The target is FMN-dependent NADH-azoreductase from Oceanobacillus halophilus.

Target sequence: MDRELLDAWNSLNKGGRFHSLTNSQQHKVTLFDSFTESFLDKDKIIVANPLWNLSIPTYLKAWFDAITVAGKTFKYTETGSVGLLKGKKALHIQANGGIYNGSDPASQYVKTMFDFLGITDFEQLFVEGMDHHPEKADEIVSTAIQKATNLAKTF

Starting binder: EKEKIMIVFVSADGMVIVDLELDDDDDDEVVSFSFEDFPFRVRLVFKKKNGKKELILIVTQVN

Predicted starting complex, target first:
């Protein structure tokens, strides 16, 4: 997230008017909001990413920032936050050389964020282990195909 | 009844967002992407069966 967008969001959060922003700021806020509205309009979401430095890629984090909006996708209550999304399904596909089986921070973050937004109809497909067992590449692919086939039956 | 799907794919080249609108009409819709540094390609195929499009998820080795 660049400084110009952050400054624009800070101004708006403090009660500033959209039309008081610079043209460049207006464009960036409009673009960011378009990601939110496009996401809200969808029934099913598929996210596919590599595992970089134990985390999600920077661009994926930016997308999650764009869809995590108070009053639109979640709200604050007296007892904490509650997700506002209903009727959406999500599938997360992640590939990496190591073997984490869901213990990595990236897959946990994606699961946590969808759950936070109220998307509980959620599945993950991990394609892992090529660095540990390069001699088993065919088996890793075959296993991933089988899991994908099963997930597709219910998606 | 139209089903709207968003696919968010991230690679070293950046983020690609694909919007699909599935309807009862004719043609299969296929989205393909591959992970960099991994020998996999993922194909999402939406095929019409009995007036309804269903997802077929295909993972293939790329070499």
């Amino acid at each position: 997230m660049d400084r110009e967008l952050l400054d624009a969001w800070n101004s708006l959060n403090k009660g500033g008017r959209f039309h008081s922003l610079t043209n460049s700021q207006q464009h960036k806020v409009t673009l960011f909001d378009s990601f939110t509205e496009s996401f809200l309009d969808k029934d099913k979401i598929i996210v596919a990413n590599p595992l970089w430095n134990l985390s999600i890629p920077t661009y994926l984090k930016a997308w999650f920032d764009a869809i995590t909006v108070a009053g639109k996708t979640f709200k604050y209550t007296e007892t904490g936050s509650v997700g506002l999304l209903k009727g959406k399904k999500a599938l997360h596909i992640q590939a990496n050389g190591g073997i984490y089986n869901g213990s990595d921070p990236a897959s946990q973050y994606v699961k946590t964020m969808f759950d936070f937004l109220g998307i509980t109809d959620f599945e993950q497909l991990f394609v892992e282990g090529m660095d540990h067992h390069p001699e088993k590449a065919d088996e890793i692919v075959s296993t991933a195909i089988q899991k994908a086939t099963n997930l597709a039956k219910t998606f | 009844e139209k089903e709207k799907i968003m696919i968010v794919f991230v690679s070293a080249d950046g983020m690609v967002i694909v919007d699909l609108e599935l309807d009862d009409d004719d043609d299969d819709e296929v989205v393909s992407f591959s992970f960099e540094d991994f020998p996999f390609r993922v194909r999402l195929v939406f095929k019409k069966k009995n007036g309804k499009k269903e997802l077929i998820l295909i993972v293939t080795q790329v070499n």

All structures and binding outcomes here come from computation, and none has been measured.

Round 1 tries Phe9Arg in the binder's first strand, where the ring rests on target Ala48. Predicted binding is weaker. Arginine only grazes Ala48, and a flexible, charged side chain probably covers that small nonpolar spot poorly.

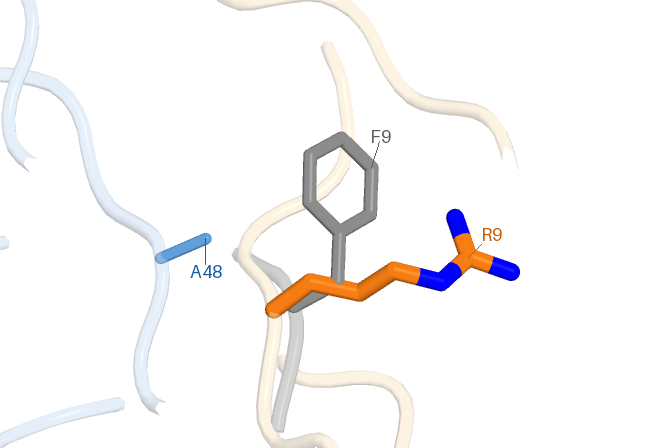
Phe9Arg beside target Ala48, with the old side chain gray, the new one orange and the target's residues blue. Each close-up shows one of several predicted models, with close polar atoms joined by dashes; the discussion ignores those that don't recur across predictions.

Round 2 makes Glu3Arg, replacing a first-strand glutamate that forms a salt bridge with target Lys44. The substitution is predicted to be tolerated, but the starting design stays. The bridge disappears and arginine merely brushes target Asp43, suggesting that this charge pair contributes little.

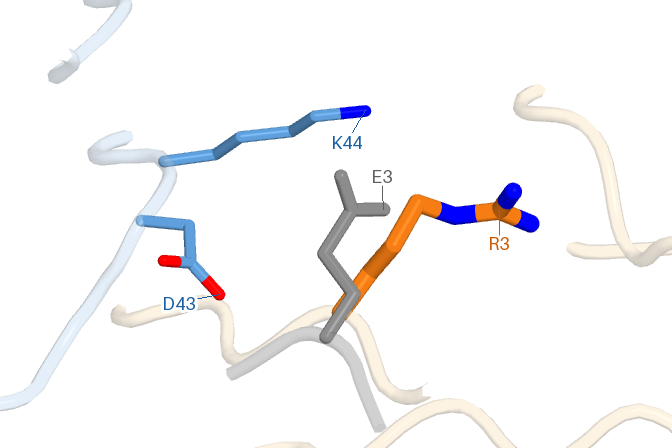
Glu3Arg near target Asp43 and Lys44.

Round 3 tests Phe40Val in the fourth strand, where phenylalanine touches target Val127 and Met130. Predicted affinity is higher, making this the best design so far. Valine keeps the Met130 contact, while binder Phe38 settles against both target residues. The smaller side chain may make room for its neighbor.

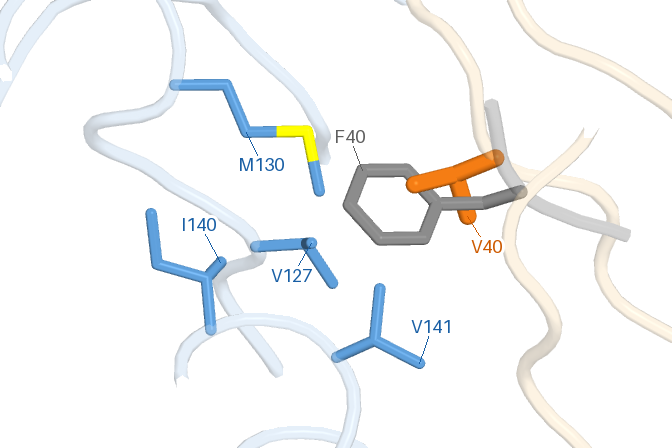
Phe40Val with target Val127, Met130, Ile140 and Val141.

Round 4 combines Val10Met, Ile17Val, Phe35Met and Leu55Thr. Val10 touches target Pro57 and Leu60, Ile17 the target's Phe35, the binder's Phe35 target Ala48 to Pro50 and Ala95, and Leu55 target Ala152 and Phe155. The combination underperforms in silico. Met10 reaches more residues but loses the backbone hydrogen bond to target Ala48, and the other three positions shed packing. Either loss could be responsible.

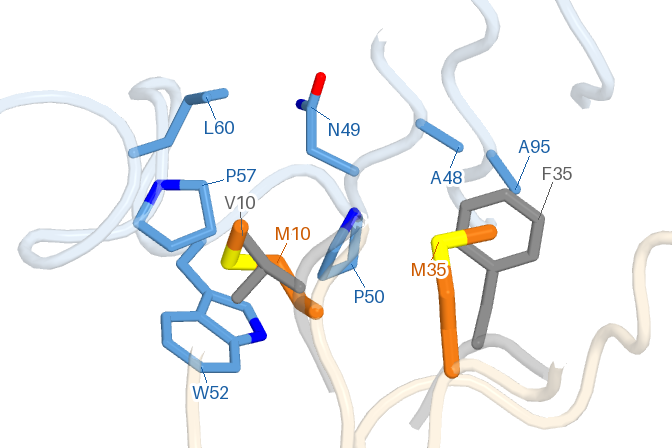
Val10Met and Phe35Met around target Ala48, Pro50 and Leu60.

Round 5 brings Lys4Asn, Ser11Ile, Phe38Val and Val40Leu. Lys4 forms a salt bridge with target Asp41, Ser11 skims target Trp52, and Phe38 spans target Ala95 to Gly97, Val127 and Met130, sharing the last with Val40. Predicted affinity is lower. Although Leu40 reaches target Val127, the Asp41 bridge is gone and Val38 covers less surface, which may outweigh that gain.

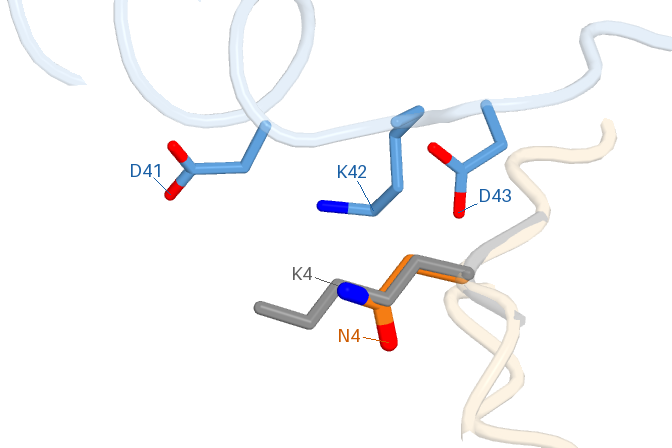
Lys4Asn beside target Asp41, Lys42 and Asp43.

Round 6 introduces Met6Arg, Asp37Leu, Leu55Phe and Gln61Leu. Met6 lies against target Ser38, Phe39, Lys42 and Trp63, and Leu55 against target Ala152 and Phe155, while Asp37 and Gln61 make little contact. This variant outperforms the best design so far in silico, and all four substitutions carry forward.

Arg6 hydrogen-bonds to target Ser38, despite the nearby positive charge of Lys42. Leu37 nestles among target Asn49, Pro50 and Ile93 to Ala95, Phe55 adds target Ile46 and Leu91, and Leu61 meets target Val141. Binder Asp19 also gains a salt bridge to target Lys42. Broader hydrophobic burial is a plausible explanation, though no single substitution can take the credit.

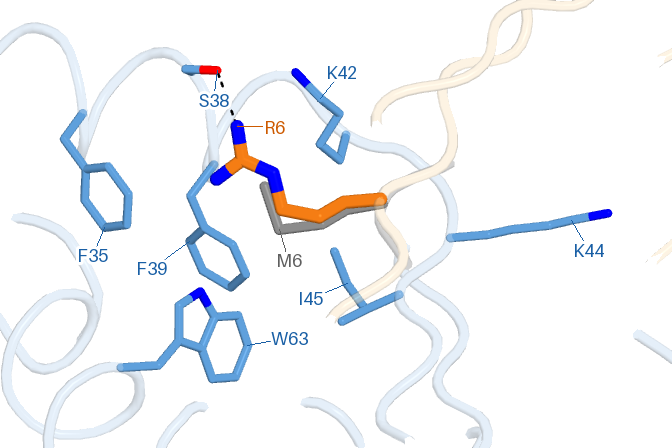
Met6Arg among target Ser38, Phe39, Lys42 and Trp63.

Round 7 applies Val10Ala, Ala12Pro, Leu57Ile and Val59Ile. Val10 contacts target Pro57 and Leu60, and Ala12 grazes target Trp52. In the fifth strand, Leu57 touches target Ala148 and Val59 skims the same helix. Predicted binding is stronger, so the set is kept.

Ala10 gives up target Pro57 but retains Leu60 and its backbone bond to Ala48. Pro12 rests on target Trp52, Ile57 adds target Ala152, and Ile59 engages target Ala144 and Ile145. A closer fit along the helix and a stiffer binder loop could both contribute.

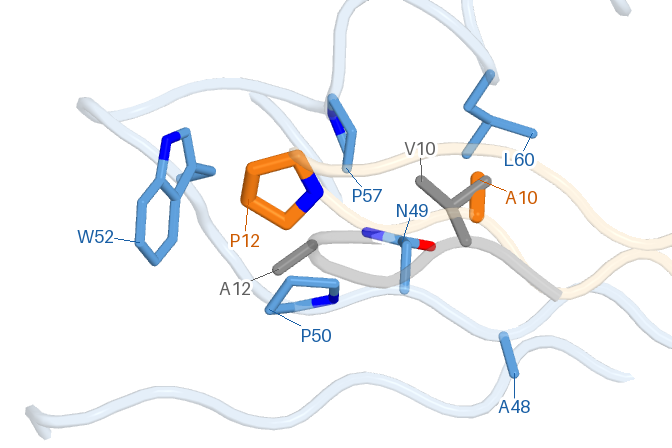
Val10Ala and Ala12Pro near target Ala48, Trp52, Pro57 and Leu60.

Round 8 tries Ser11Thr, Gly14Ser, Phe38Asp and Pro39Lys. Pro39 touches target Met130, Ser11 and Gly14 brush target Tyr59, and Phe38 now only skims target Ala95. Predicted affinity is about the same, and the set is not adopted. Lys39 keeps the Met130 contact and forms a salt bridge with target Asp131, while the others remain peripheral. These positions may be exposed enough to accept polar groups without much benefit.

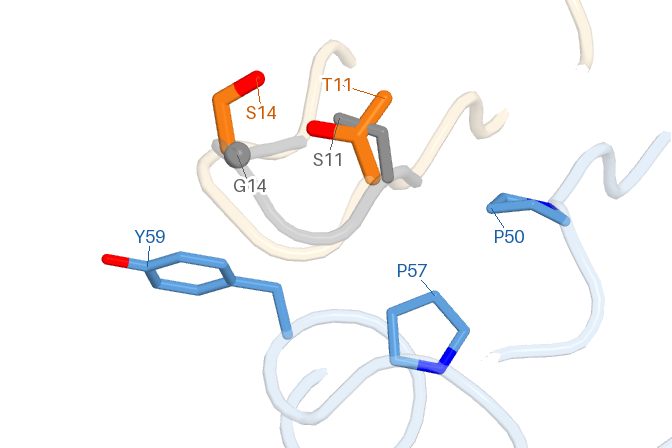
Ser11Thr and Gly14Ser near target Pro50, Pro57 and Tyr59.

Round 9 makes Arg6Ala, Phe9Asn, Asp19Ala and Leu44Ala. On the target, the old residues respectively hydrogen-bond to Ser38, cover Ala48, pair with Lys42 and touch Ile46. Together the substitutions are predicted to be damaging. All four interactions fade or vanish although Ala6 keeps its backbone bonds, suggesting that strand pairing needs side-chain support.

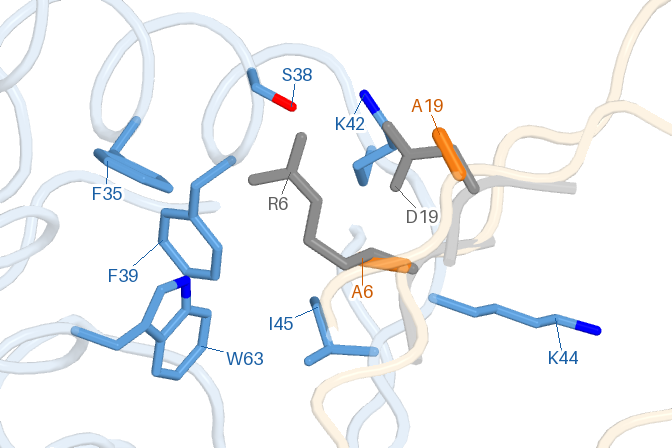
Arg6Ala and Asp19Ala with target Ser38, Lys42 and Trp63.

Round 10 tests Arg6Leu, Ala10Gly, Phe38Ile and Phe55Leu. Arg6 bonds to target Ser38, Ala10 touches target Leu60, Phe38 grazes target Ala95, and Phe55 sits among target Ile46, Leu91, Ala152 and Phe155. Predicted binding weakens. Leu6 trades the hydrogen bond for packing, Gly10 loses Leu60, Ile38 makes no lasting contact, and Leu55 falls short of Ile46 and Leu91. The lost bond and thinner packing are both plausible causes.

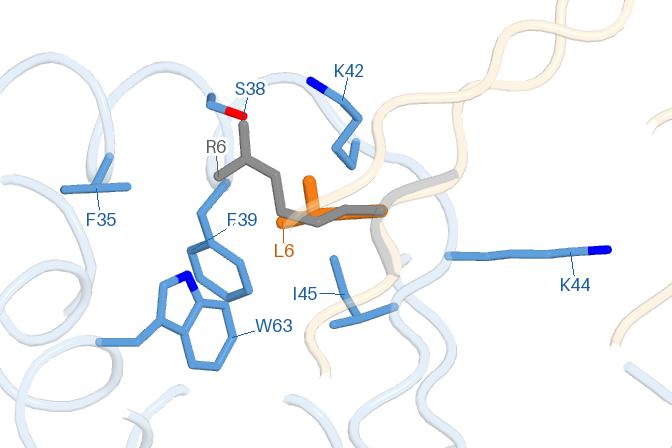
Arg6Leu among target Ser38, Phe39, Lys42 and Ile45.

Round 11 combines Lys4Met, Arg6Lys, Val8Phe and Val40Ile, at positions that contact target Asp41, Ser38, Trp63 and Val127, respectively. The result is lower predicted affinity. Lys6 and Ile40 keep those partners and Phe8 adds target Tyr59 and Leu60, but Met4 cannot form the salt bridge. That loss echoes round 5, although crowding by the new ring is also possible.

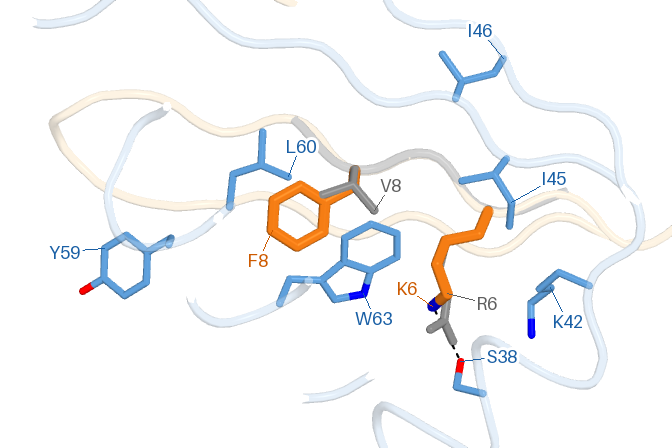
Arg6Lys and Val8Phe near target Ser38, Tyr59, Leu60 and Trp63.

Round 12 introduces Ile7Leu, Phe9Val, Phe55Tyr and Ile59Thr. Ile7 and Phe9 cover target Ile46 and Ala48, Phe55 fills the pocket by target Leu91, and Ile59 meets target Ala144 and Ile145. Predicted binding is far weaker. Leu7 holds its contact, but the other three scarcely reach the target. The hydroxyls of Tyr55 and Thr59 may be costly to bury against such nonpolar surfaces.

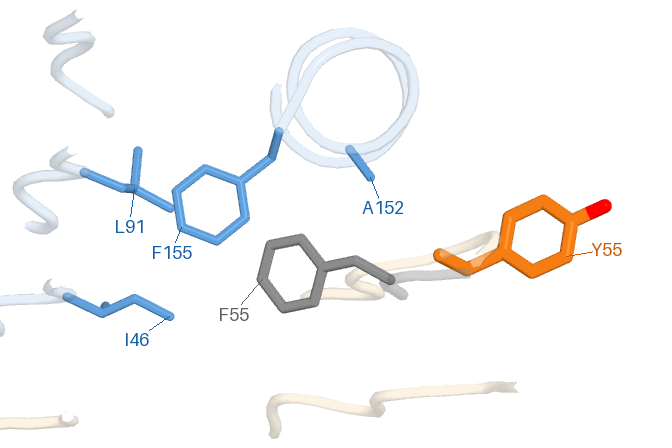
Phe55Tyr with target Ile46, Leu91, Ala152 and Phe155.

Round 13 brings Gly14Tyr, Ile17Trp, Asp19Trp and Ile57Met. Gly14 brushes target Tyr59, Ile17 skims target Phe35 and Trp63, Asp19 pairs with target Lys42, and Ile57 touches target Ala148 and Ala152. The variant underperforms in silico by a wide margin. The salt bridge is lost, yet Trp17 packs against target Phe35 and Met57 adds target Leu91, so contacts alone hardly explain the size of the drop. Three bulky additions might strain the binder's second strand.

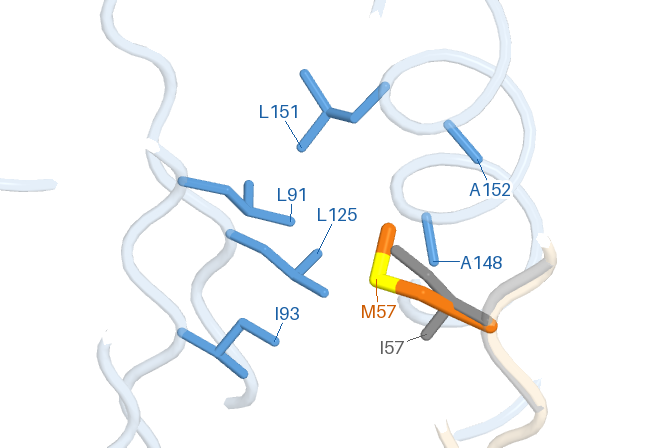
Ile57Met near target Leu91, Ala148 and Ala152.

Round 14 makes Phe9His alone, changing the ring that lies on target Ala48. Predicted binding is essentially unchanged, and phenylalanine stays. Histidine preserves the contact that arginine largely lost, which suggests that a flat ring suits this spot even when it is more polar.

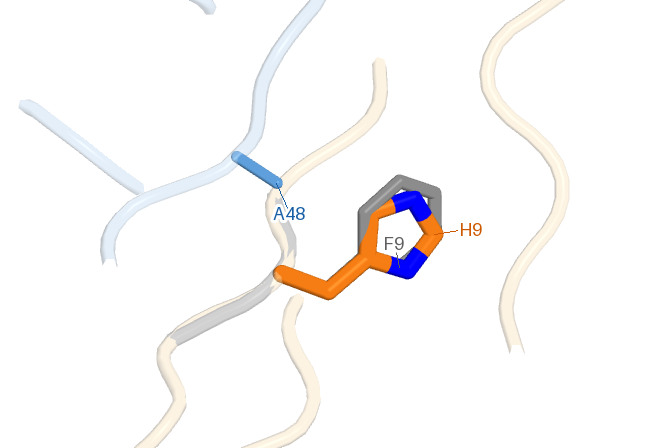
Phe9His beside target Ala48.

Round 15 tries Arg6Met, Phe9Tyr, Phe35His and Ile57Val. Arg6 bonds to target Ser38, both phenylalanines touch target Ala48, and Ile57 spans target Ala148 and Ala152. Predicted affinity comes out lower. Tyr9 keeps its contact, but Met6 packs without the Ser38 bond, His35 disengages and Val57 loses Ala152. Binder Asp19 also loses its salt bridge, so several small losses may add up.

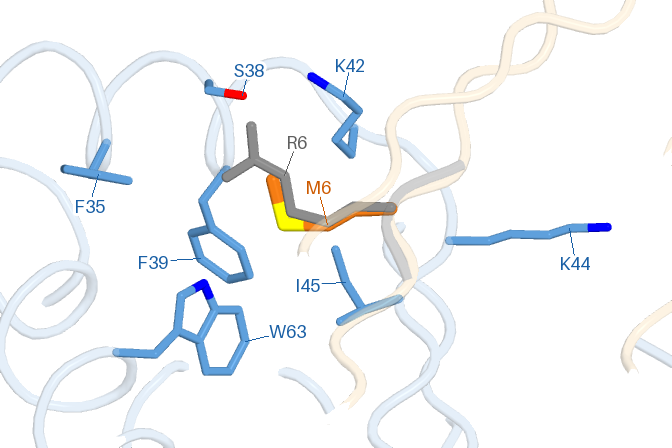
Arg6Met among target Ser38, Phe39, Lys42 and Trp63.

Round 16 applies Lys2Leu, Val8Ala, Met15Arg and Leu61Phe. Lys2 grazes target Asp43, Val8 touches target Trp63, Met15 lies on target Tyr59 and Trp63, and Leu61 meets target Ala137 and Val141. The set is predicted to be severely damaging. The contacts do not show why: they persist, Arg15 adds a hydrogen bond to the backbone of target Tyr59, and Phe61 reaches target Met130. Burying a charge at binder position 15 while shrinking position 8 is one possible cost.

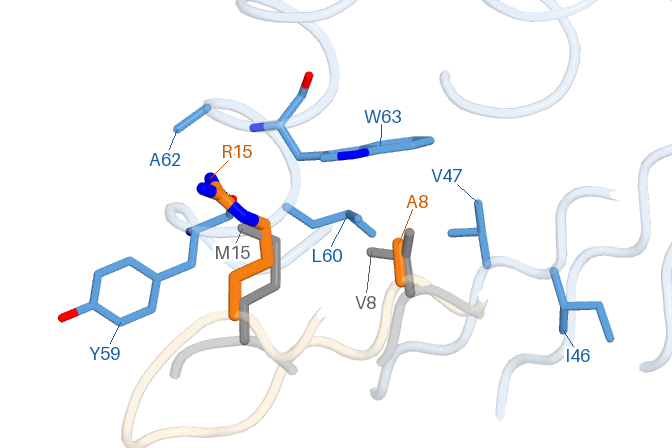
Val8Ala and Met15Arg near target Tyr59, Leu60 and Trp63.

The best design overall comes from round 7, with far stronger predicted binding than the start. It carries Met6Arg, Val10Ala, Ala12Pro, Asp37Leu, Phe40Val, Leu55Phe, Leu57Ile, Val59Ile and Gln61Leu, and its interface is modelled with confidence.

Final binder: EKEKIRIVFASPDGMVIVDLELDDDDDDEVVSFSFELFPVRVRLVFKKKNGKKEFIIIITLVN

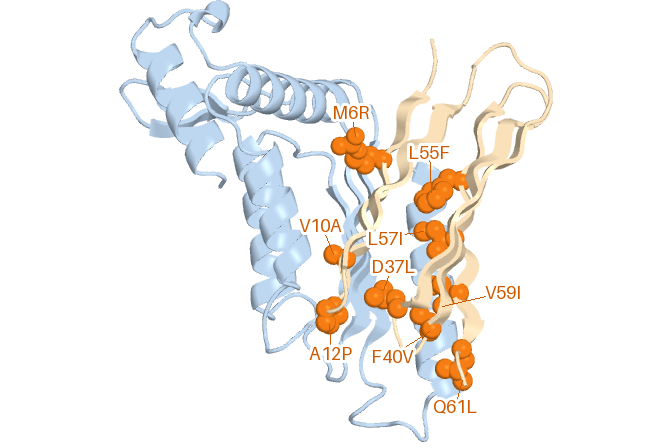
The final complex, with the target pale blue, the binder pale orange and side chains that differ from the start as orange spheres.

For this target, the predictions favor a binder strand whose positions 4, 6, 8 and 10 pair with the backbone of target Asp43, Lys44, Ile46 and Ala48. At one end they favor polar partners, with binder Lys4, Arg6 and Asp19 facing target Asp41, Ser38 and Lys42. Further along the binder, they favor a ring at 9, alanine at 10, proline at 12, and nonpolar Val8 and Met15 against target Trp63.

The rest of the favored binder surface is hydrophobic: leucine at 37, a compact valine at 40, phenylalanine at 55, and Ile57, Ile59 and Leu61 along the target's last helix. Binder positions 3, 38 and 39 appear to accept charge changes. The predictions disfavor arginine at 9 and, on the less certain evidence of grouped substitutions, hydroxyls at 55 and 59, a charge at 15, bulky aromatics across the second strand, and loss of the salt bridges to target Asp41 and Lys42.